Client: The target is a DUF2262 domain-containing protein from Planctomycetia, possibly just one domain of it: MGGSKVNTKFDGIHWDEHFQTFVADRNFNGQTVGFTFDTNQIRSDELLASLTPTANRIWMTHNSWFKKFRDFVAADRLSQFRTLLSQEDPPQTITAKQIRDSLICPYMITIRPLDDSDTVRIDFNGGGHDWGGSDTRLSDYHVEASATIEDGFDDATIYTY

The starting minibinder is: MDNEIEDEGITWRAWQSEEGDYRVFIEDPDGKKYLARVKAEEAGDMTPAEVIRQVIRAYKAGA

Predicted structure:
């Protein structure tokens, strides 16, 4: 059996000196989707290799993952979005469909180790008018949804400006 | 409450969750997006501006 080599099937990864992290870009319908590989600020091919298979899996099936992302956020956060928008001047509202339509793809996907297991965690960040969102009602909001390959999404958080 | 700082031509913006976690977002001049994370326990009593300044210091230290 040949020696195990670092699997780098996820092409285009490079080290970003400013943020001390591995990054790569992908394109979805003309929009950039940024991948970040969290190796705890350590430039290590071995640590990167533990994360790239997950990134490859996500990207190879990205239409399914992007659908899971928008469906989960819309279902999980609709009530919070409605509360936030009702407090704007003028007050606004939103439907689950409008949320899904604003989250067609994330602007960033982060792959990171899960502290107590061999499992990696995946964060999708979306929203904000300037970051791929099409609905101006969501311009002041970022959403982060977290998942594992095995269980899908189980958490979403709204960040406000 | 200054959630935005301009530094050397880059505008840095802070976003916060109800739990107090921060995300500091930038887009560099080449169009590359970056998102820094500061947990609530790390931020402690820091203002949003202080959080951004910490992120800027780390960014410059990496250069």
């Amino acid at each position: 059996m040949g020696g195990s080599k670092v699997n780098t099937k996820f092409d285009g990864i490079h080290w970003d000196e400013h943020f001390q992290t591995f990054v790569a870009d992908r394109n979805f319908n003309g929009q950039t989707v940024g991948f970040t590989f969290d190796t705890n600020q350590i430039r290590s091919d071995e640590l990167l290799a533990s994360l790239t298979p997950t990134a490859n899996r996500i990207w190879m099936t990205h239409n399914s993952w992007f659908k899971k992302f928008r469906d989960f956020v819309a279902a999980d956060r609709l009530s919070q979005f409605r509360t936030l928008l009702s407090q704007e001047d003028p007050p606004q509202t939103i439907t689950a469909k409008q949320i899904r339509d604003s989250l067609i793809c994330p602007y960033m996907i982060t792959i990171r180790p899960l502290d107590d297991s061999d499992t990696v965690r995946i964060d999708f960040n979306g929203g904000g008018h300037d970051w791929g969102g099409s609905d101006t009602r969501l311009s002041d909001y970022h959403v982060e949804a977290s998942a594992t390959i095995e269980d899908g999404f189980d958490d979403a958080t709204i960040y406000t400006y | 409450m200054d959630n935005e700082i301009e530094d050397e031509g880059i505008t840095w913006r802070a976003w916060q969750s109800e739990e107090g976690d921060y995300r500091v977002f930038i887009e560099d001049p080449d169009g590359k997006k970056y998102l820094a994370r500061v947990k609530a326990e790390e931020a402690g009593d820091m203002t949003p501006a202080e959080v951004i300044r910490q992120v800027i210091r780390a960014y410059k230290a990496g250069a």

Where do they meet?

Consultant: Mostly on the target's strands, around Y107, N125, H142, E144 and Y159 through Y161, and at a loop carrying H18 and F19. The binder presents a four-stranded sheet and a helix, with its Q16 pairing backbone to backbone with target T160. All structures and outcomes here are computed predictions, not laboratory measurements. Each candidate is compared with the reference, the best design so far.

Client: Take E4Y/R13K, on the binder's first and second strands. E4 hydrogen-bonds to target Y161, and R13 lies against it.

Consultant: The pair is computed to be favorable and becomes the reference. K13 still rests on Y161, while Y4 only grazes it, and binder L35 loses target M108. These contacts don't explain the gain, and neither mutation can be credited alone.

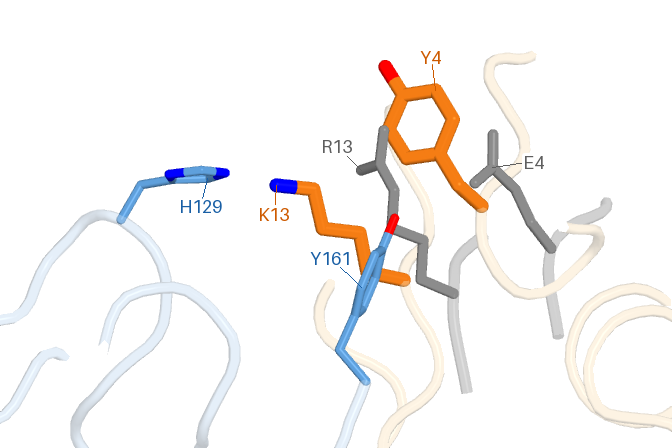
E4Y/R13K near target H129 and Y161, with old side chains gray, new ones orange and target residues blue. Dashes in these pictures mark polar contacts in a single prediction; some don't hold up in repeat predictions, and the text doesn't count them.

Client: What about K33R/L35F, on the fourth strand? K33 forms a salt bridge with target D130, and L35 touches target N125.

Consultant: That candidate is computed to be unfavorable. R33 keeps the bridge and F35 spreads onto target Y107 and M108, but binder A63 loses target H18. The added bulk may shift how the binder sits.

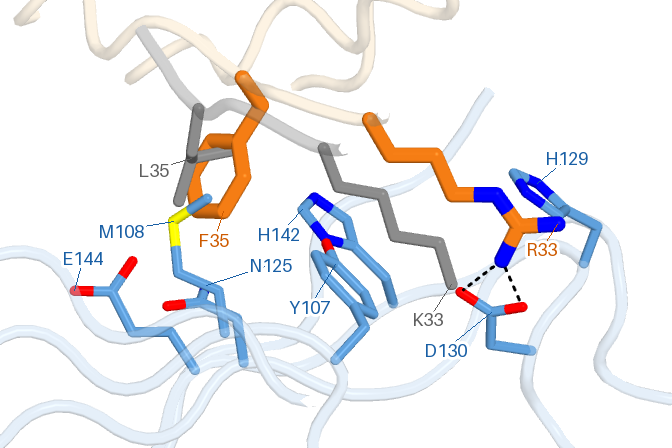
K33R/L35F with target Y107, M108, N125 and D130.

Client: And W15Y? This second-strand tryptophan lies against target G128, H142 and Y159 through Y161.

Consultant: It is computed to be favorable, so it carries forward. Y15 keeps that packing, apart from G128, and hydrogen-bonds to H142. Binder F25 also reaches H142, and binder E18 bonds to target Q80. The smaller ring may let the surfaces settle together.

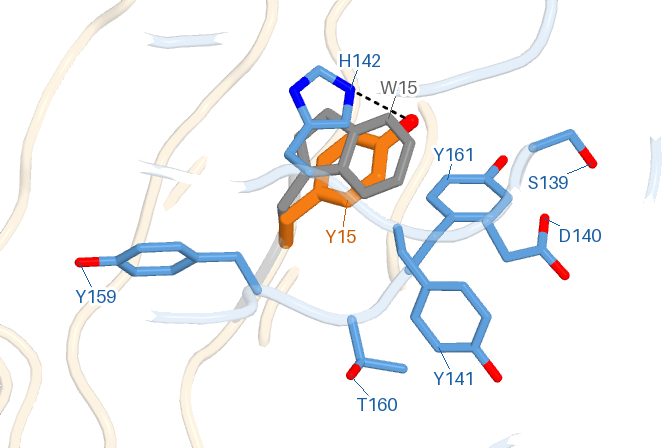
W15Y among target H142, Y159, T160 and Y161.

Client: How does K33W fare? In this reference, K33 only brushes target M108 and D130.

Consultant: The computed effect is unfavorable. W33 packs against target Y107 and H142, but binder I26 loses target F19. A large ring here may gain local contact at the expense of the fit elsewhere.

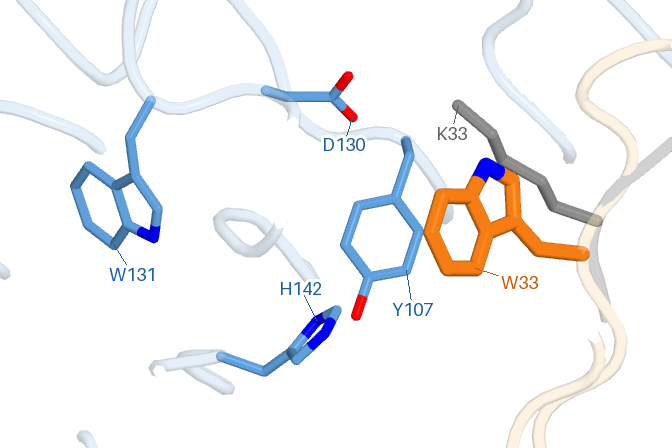
K33W near target Y107, D130, W131 and H142.

Client: Consider R23W/R37W, on the third and fourth strands. Both arginines form salt bridges with target E144. R23 also packs against and hydrogen-bonds to target Y159, while R37 bonds to target N125.

Consultant: Together they are computed to be strongly unfavorable. W23 still touches E144 and bonds to Y159, but W37 finds no lasting partner. Stripping the positive charges from around E144 is the likely cost.

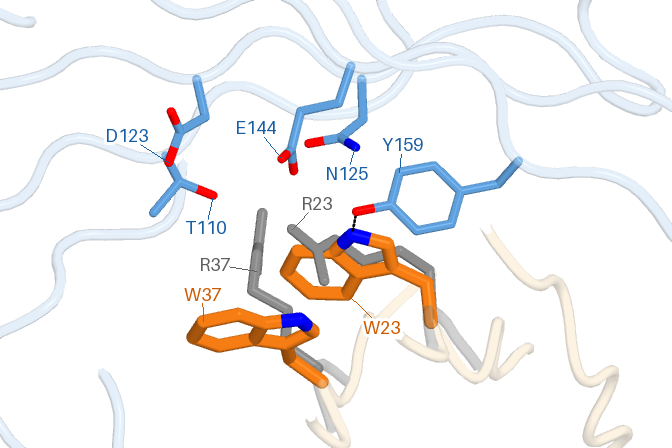
R23W/R37W with target T110, D123, N125, E144 and Y159.

Client: What of F25E/G62H? F25, on the third strand, rests on target Y107 and H142. G62, in the helix, skims target E17 and H18.

Consultant: This pair is computed to be favorable and joins the reference. H62 hydrogen-bonds to the backbone of target H18 and packs against H18 and Q20. E25 retains only Y107. Binder R23 gains contact with H142, though the Y15 and E18 hydrogen bonds go. Histidine plausibly fills space glycine leaves empty, but the mutations aren't separated.

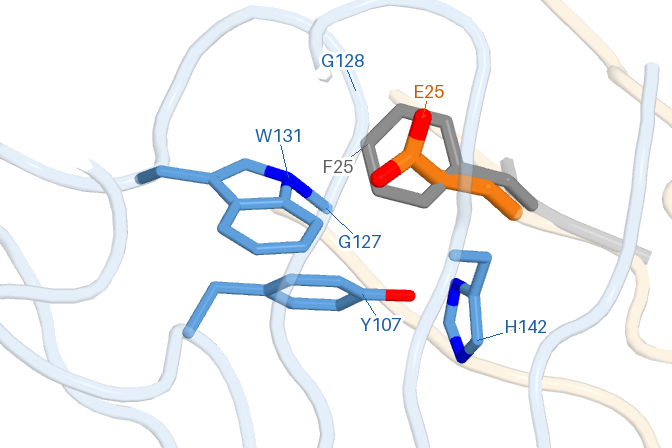
F25E near target Y107, W131 and H142.

Client: Does K13V matter? K13 leans on target Y161.

Consultant: It is computed to be neutral, so K13 stays. Valine leans on the same ring, suggesting that this contact needs no positive charge.

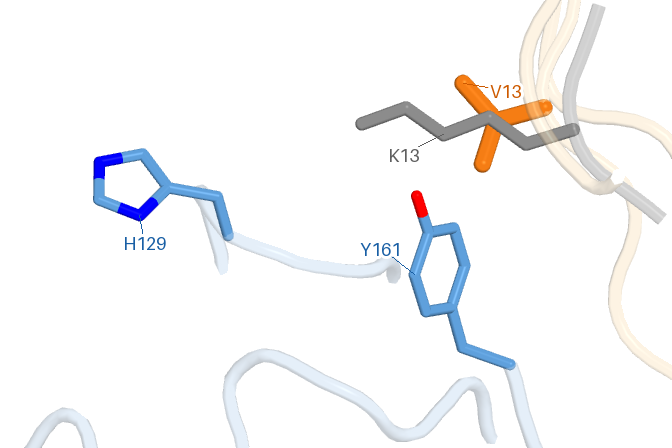
K13V beside target H129 and Y161.

Client: And N3F? This binder loop residue also sits against target Y161.

Consultant: The prediction is unfavorable. F3 hardly reaches Y161, so a bulky hydrophobic ring may be left exposed where a small polar side chain fits.

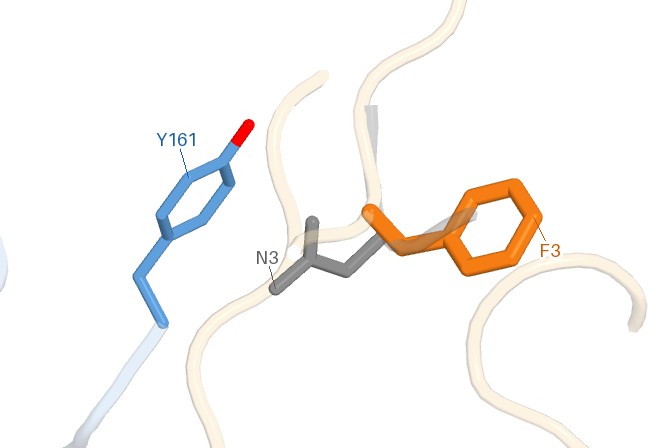
N3F beside target Y161.

Client: Take E19F/R37K. E19, in a binder loop, has no stable target contact. R37 hydrogen-bonds to target T110 and N125 and forms salt bridges with D123 and E144.

Consultant: The candidate is computed to be about even and isn't kept. F19 finds no partner either. K37 preserves the salt bridges but loses the hydrogen bonds and comes near the target's positive R112. Charge may be what matters most at 37.

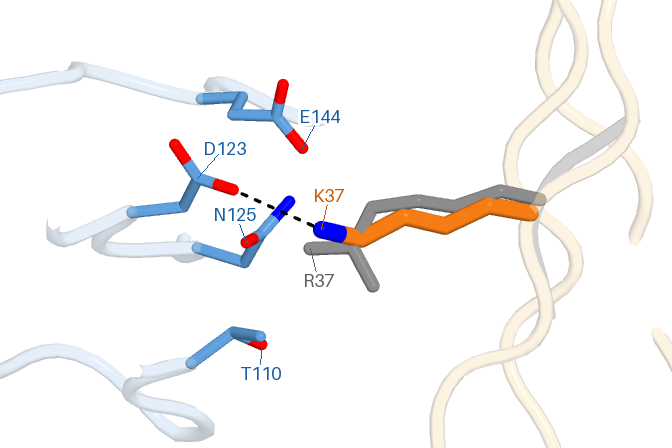
R37K with target T110, D123, N125 and E144.

Client: What about Y4L, where the tyrosine just grazes target Y161?

Consultant: No real change is computed, and Y4 remains. Leucine does pack against Y161, but closer contact from this position apparently adds little.

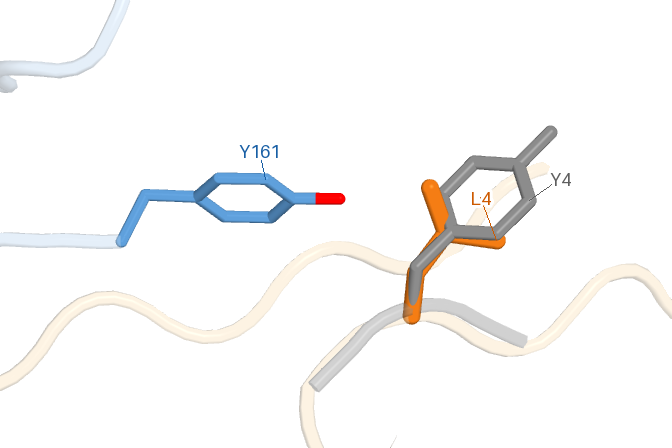
Y4L beside target Y161.

Client: And E25S? Binder E25 lies against target Y107.

Consultant: That is computed to be neutral, leaving E25 in place. Serine scarcely touches Y107, while binder Y34 bonds to target D16 and binder L35 regains M108. Glutamate's charge and length seem dispensable.

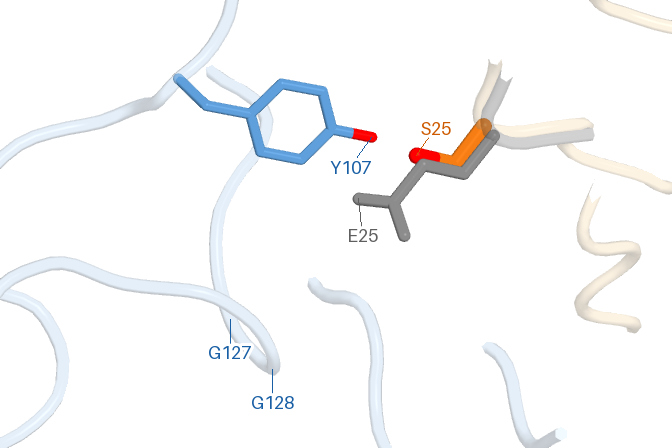
E25S near target Y107, G127 and G128.

Client: How about R23Y? R23 now packs against target H142 and Y159, hydrogen-bonds to Y159 and forms its salt bridge with E144.

Consultant: The computed result is strongly unfavorable. Y23 keeps the packing and hydrogen-bonds to E144, yet the salt bridge is gone, and binder R37 loses its bonds to target T110 and N125. A neutral hydroxyl appears to be a poor substitute for the charge.

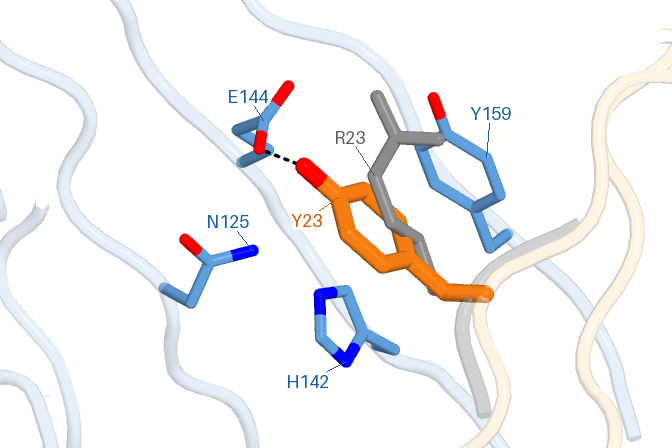
R23Y with target N125, H142, E144 and Y159.

Client: Consider N3Y/R23D. Binder N3 touches target Y161, and R23 engages H142, E144 and Y159.

Consultant: This is computed to be unfavorable by a wide margin. The binder can't be placed reliably, so there are no contacts to interpret. Aspartate could repel target E144, though N3Y may contribute too.

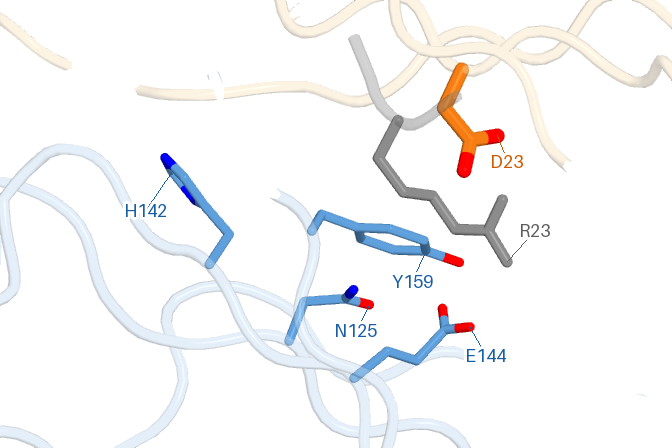
R23D with target N125, H142, E144 and Y159.

Client: What happens with A14T/Y59L? A14, on the second strand, brushes target T160 and Y161. Y59, in the helix, packs against target H18 and F19 and makes a hydrogen bond involving backbone with H18.

Consultant: The pair is computed to be unfavorable. T14 touches as lightly as alanine, while L59 keeps only F19, and binder H62 also stops packing on H18. A looser hold on that loop is the likelier cause, though it isn't isolated.

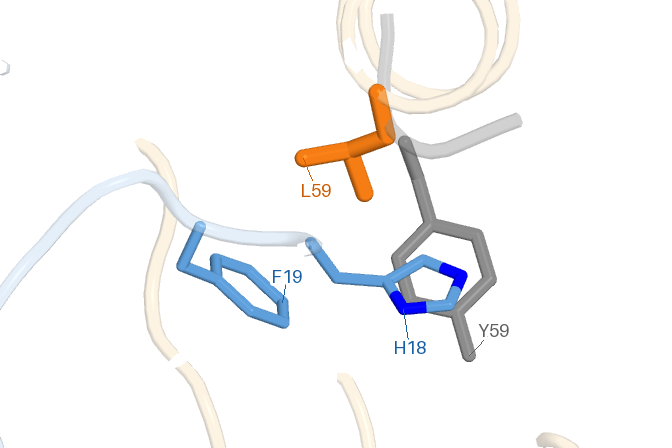
Y59L beside target H18 and F19.

Client: And K32H? This fourth-strand lysine forms a salt bridge with target D25.

Consultant: It is computed to make little difference, so K32 stays. Histidine hydrogen-bonds to D25 instead, suggesting that a polar partner suffices there.

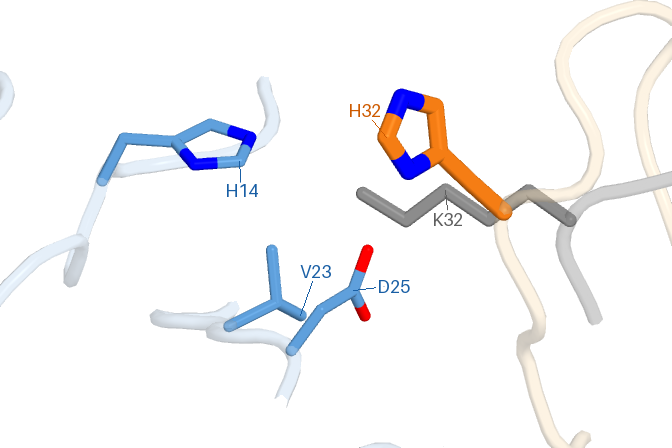
K32H near target H14, V23 and D25.

Client: What about R23F, replacing the arginine that meets target H142, E144 and Y159?

Consultant: A strongly unfavorable effect is computed. F23 packs against H142 and Y159, but loses both the E144 salt bridge and the Y159 hydrogen bond. Binder R37 also lets go of target T110. Every candidate lacking R23 falls sharply, which points to its charge pairing with E144.

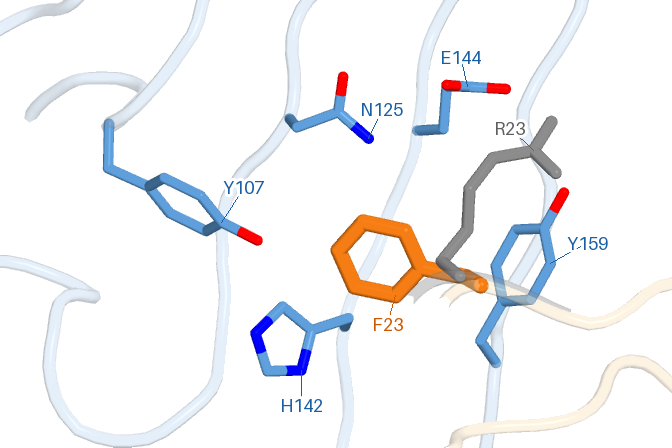
R23F with target H142, E144 and Y159.

Client: And E19D, at the binder loop position with no stable target contact?

Consultant: The computed outcome is neutral, and E19 remains. Aspartate makes no lasting contact either, so shortening the side chain probably goes unnoticed by the target.

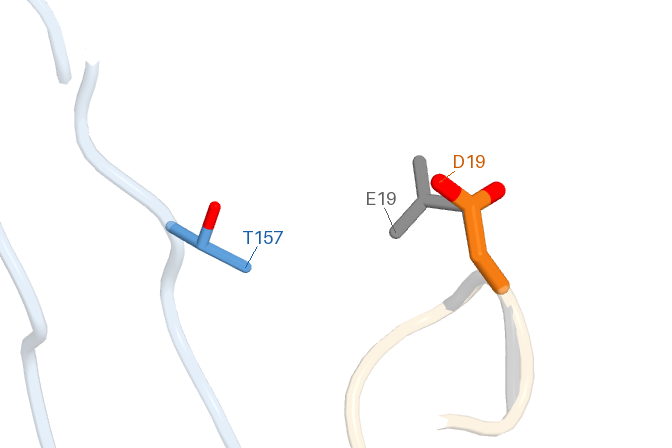
E19D near target T157.

Client: How does Y15F fare? Y15 now nestles against target Y141, H142 and Y159 through Y161.

Consultant: It is computed to be essentially equal, so Y15 stays. Phenylalanine keeps those contacts and adds target D140. The hydroxyl looks optional, suggesting that the gain over tryptophan comes from ring size.

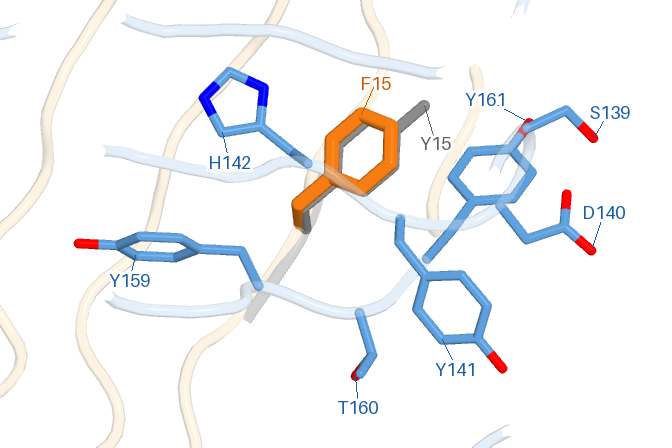
Y15F among target D140, Y141, H142, Y159, T160 and Y161.

Client: Take Y34L/A63Y. Y34, on the fourth strand, rests on target F19, and the binder's terminal A63 just reaches target H18.

Consultant: That combination is computed to be unfavorable. L34 still touches F19, and Y63 packs against H18, so the contacts don't readily explain it. Leucine may suit F19 less well than an aromatic ring, but either mutation could be responsible.

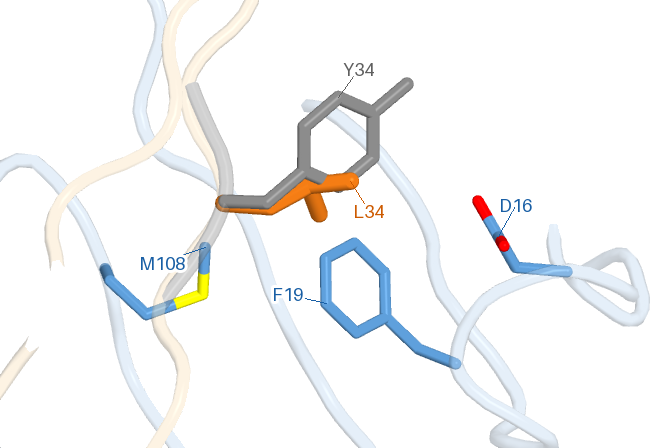
Y34L near target D16, F19 and M108.

Client: Which design comes out best overall?

Consultant: The one carrying E4Y/R13K/W15Y/F25E/G62H. It is computed to be far more favorable than the start, with a confidently predicted interface, though whether it really binds is unknown. Its sequence is: MDNYIEDEGITWKAYQSEEGDYRVEIEDPDGKKYLARVKAEEAGDMTPAEVIRQVIRAYKAHA

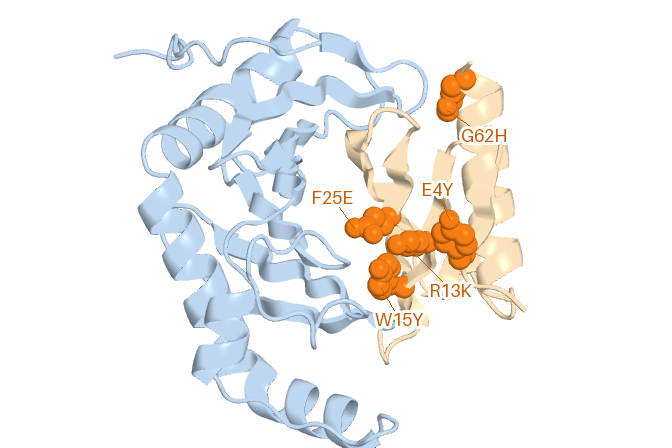
The final complex, with the target pale blue, the binder pale orange and side chains that differ from the start as orange spheres.

Client: So what does this target want from a binder?

Consultant: Above all, the predictions favor positive charge facing target E144 and D123: arginine at binder position 23, and arginine or perhaps lysine at 37. They favor tyrosine or phenylalanine at 15, against target H142 and Y159 through Y161, next to the backbone pairing of binder Q16 with target T160. At the target's H18 and F19, they favor keeping binder Y34, Y59 and H62, although each is changed only alongside another mutation.

Binder positions 4, 13, 19, 25 and 32 tolerate the alternatives tried on the improved designs. The predictions argue against aromatic or acidic residues at 23, tryptophan at 33 and phenylalanine at 3. Extra bulk that adds contacts is often no improvement, especially when it costs a charge pair or loosens the hold on the H18 and F19 loop.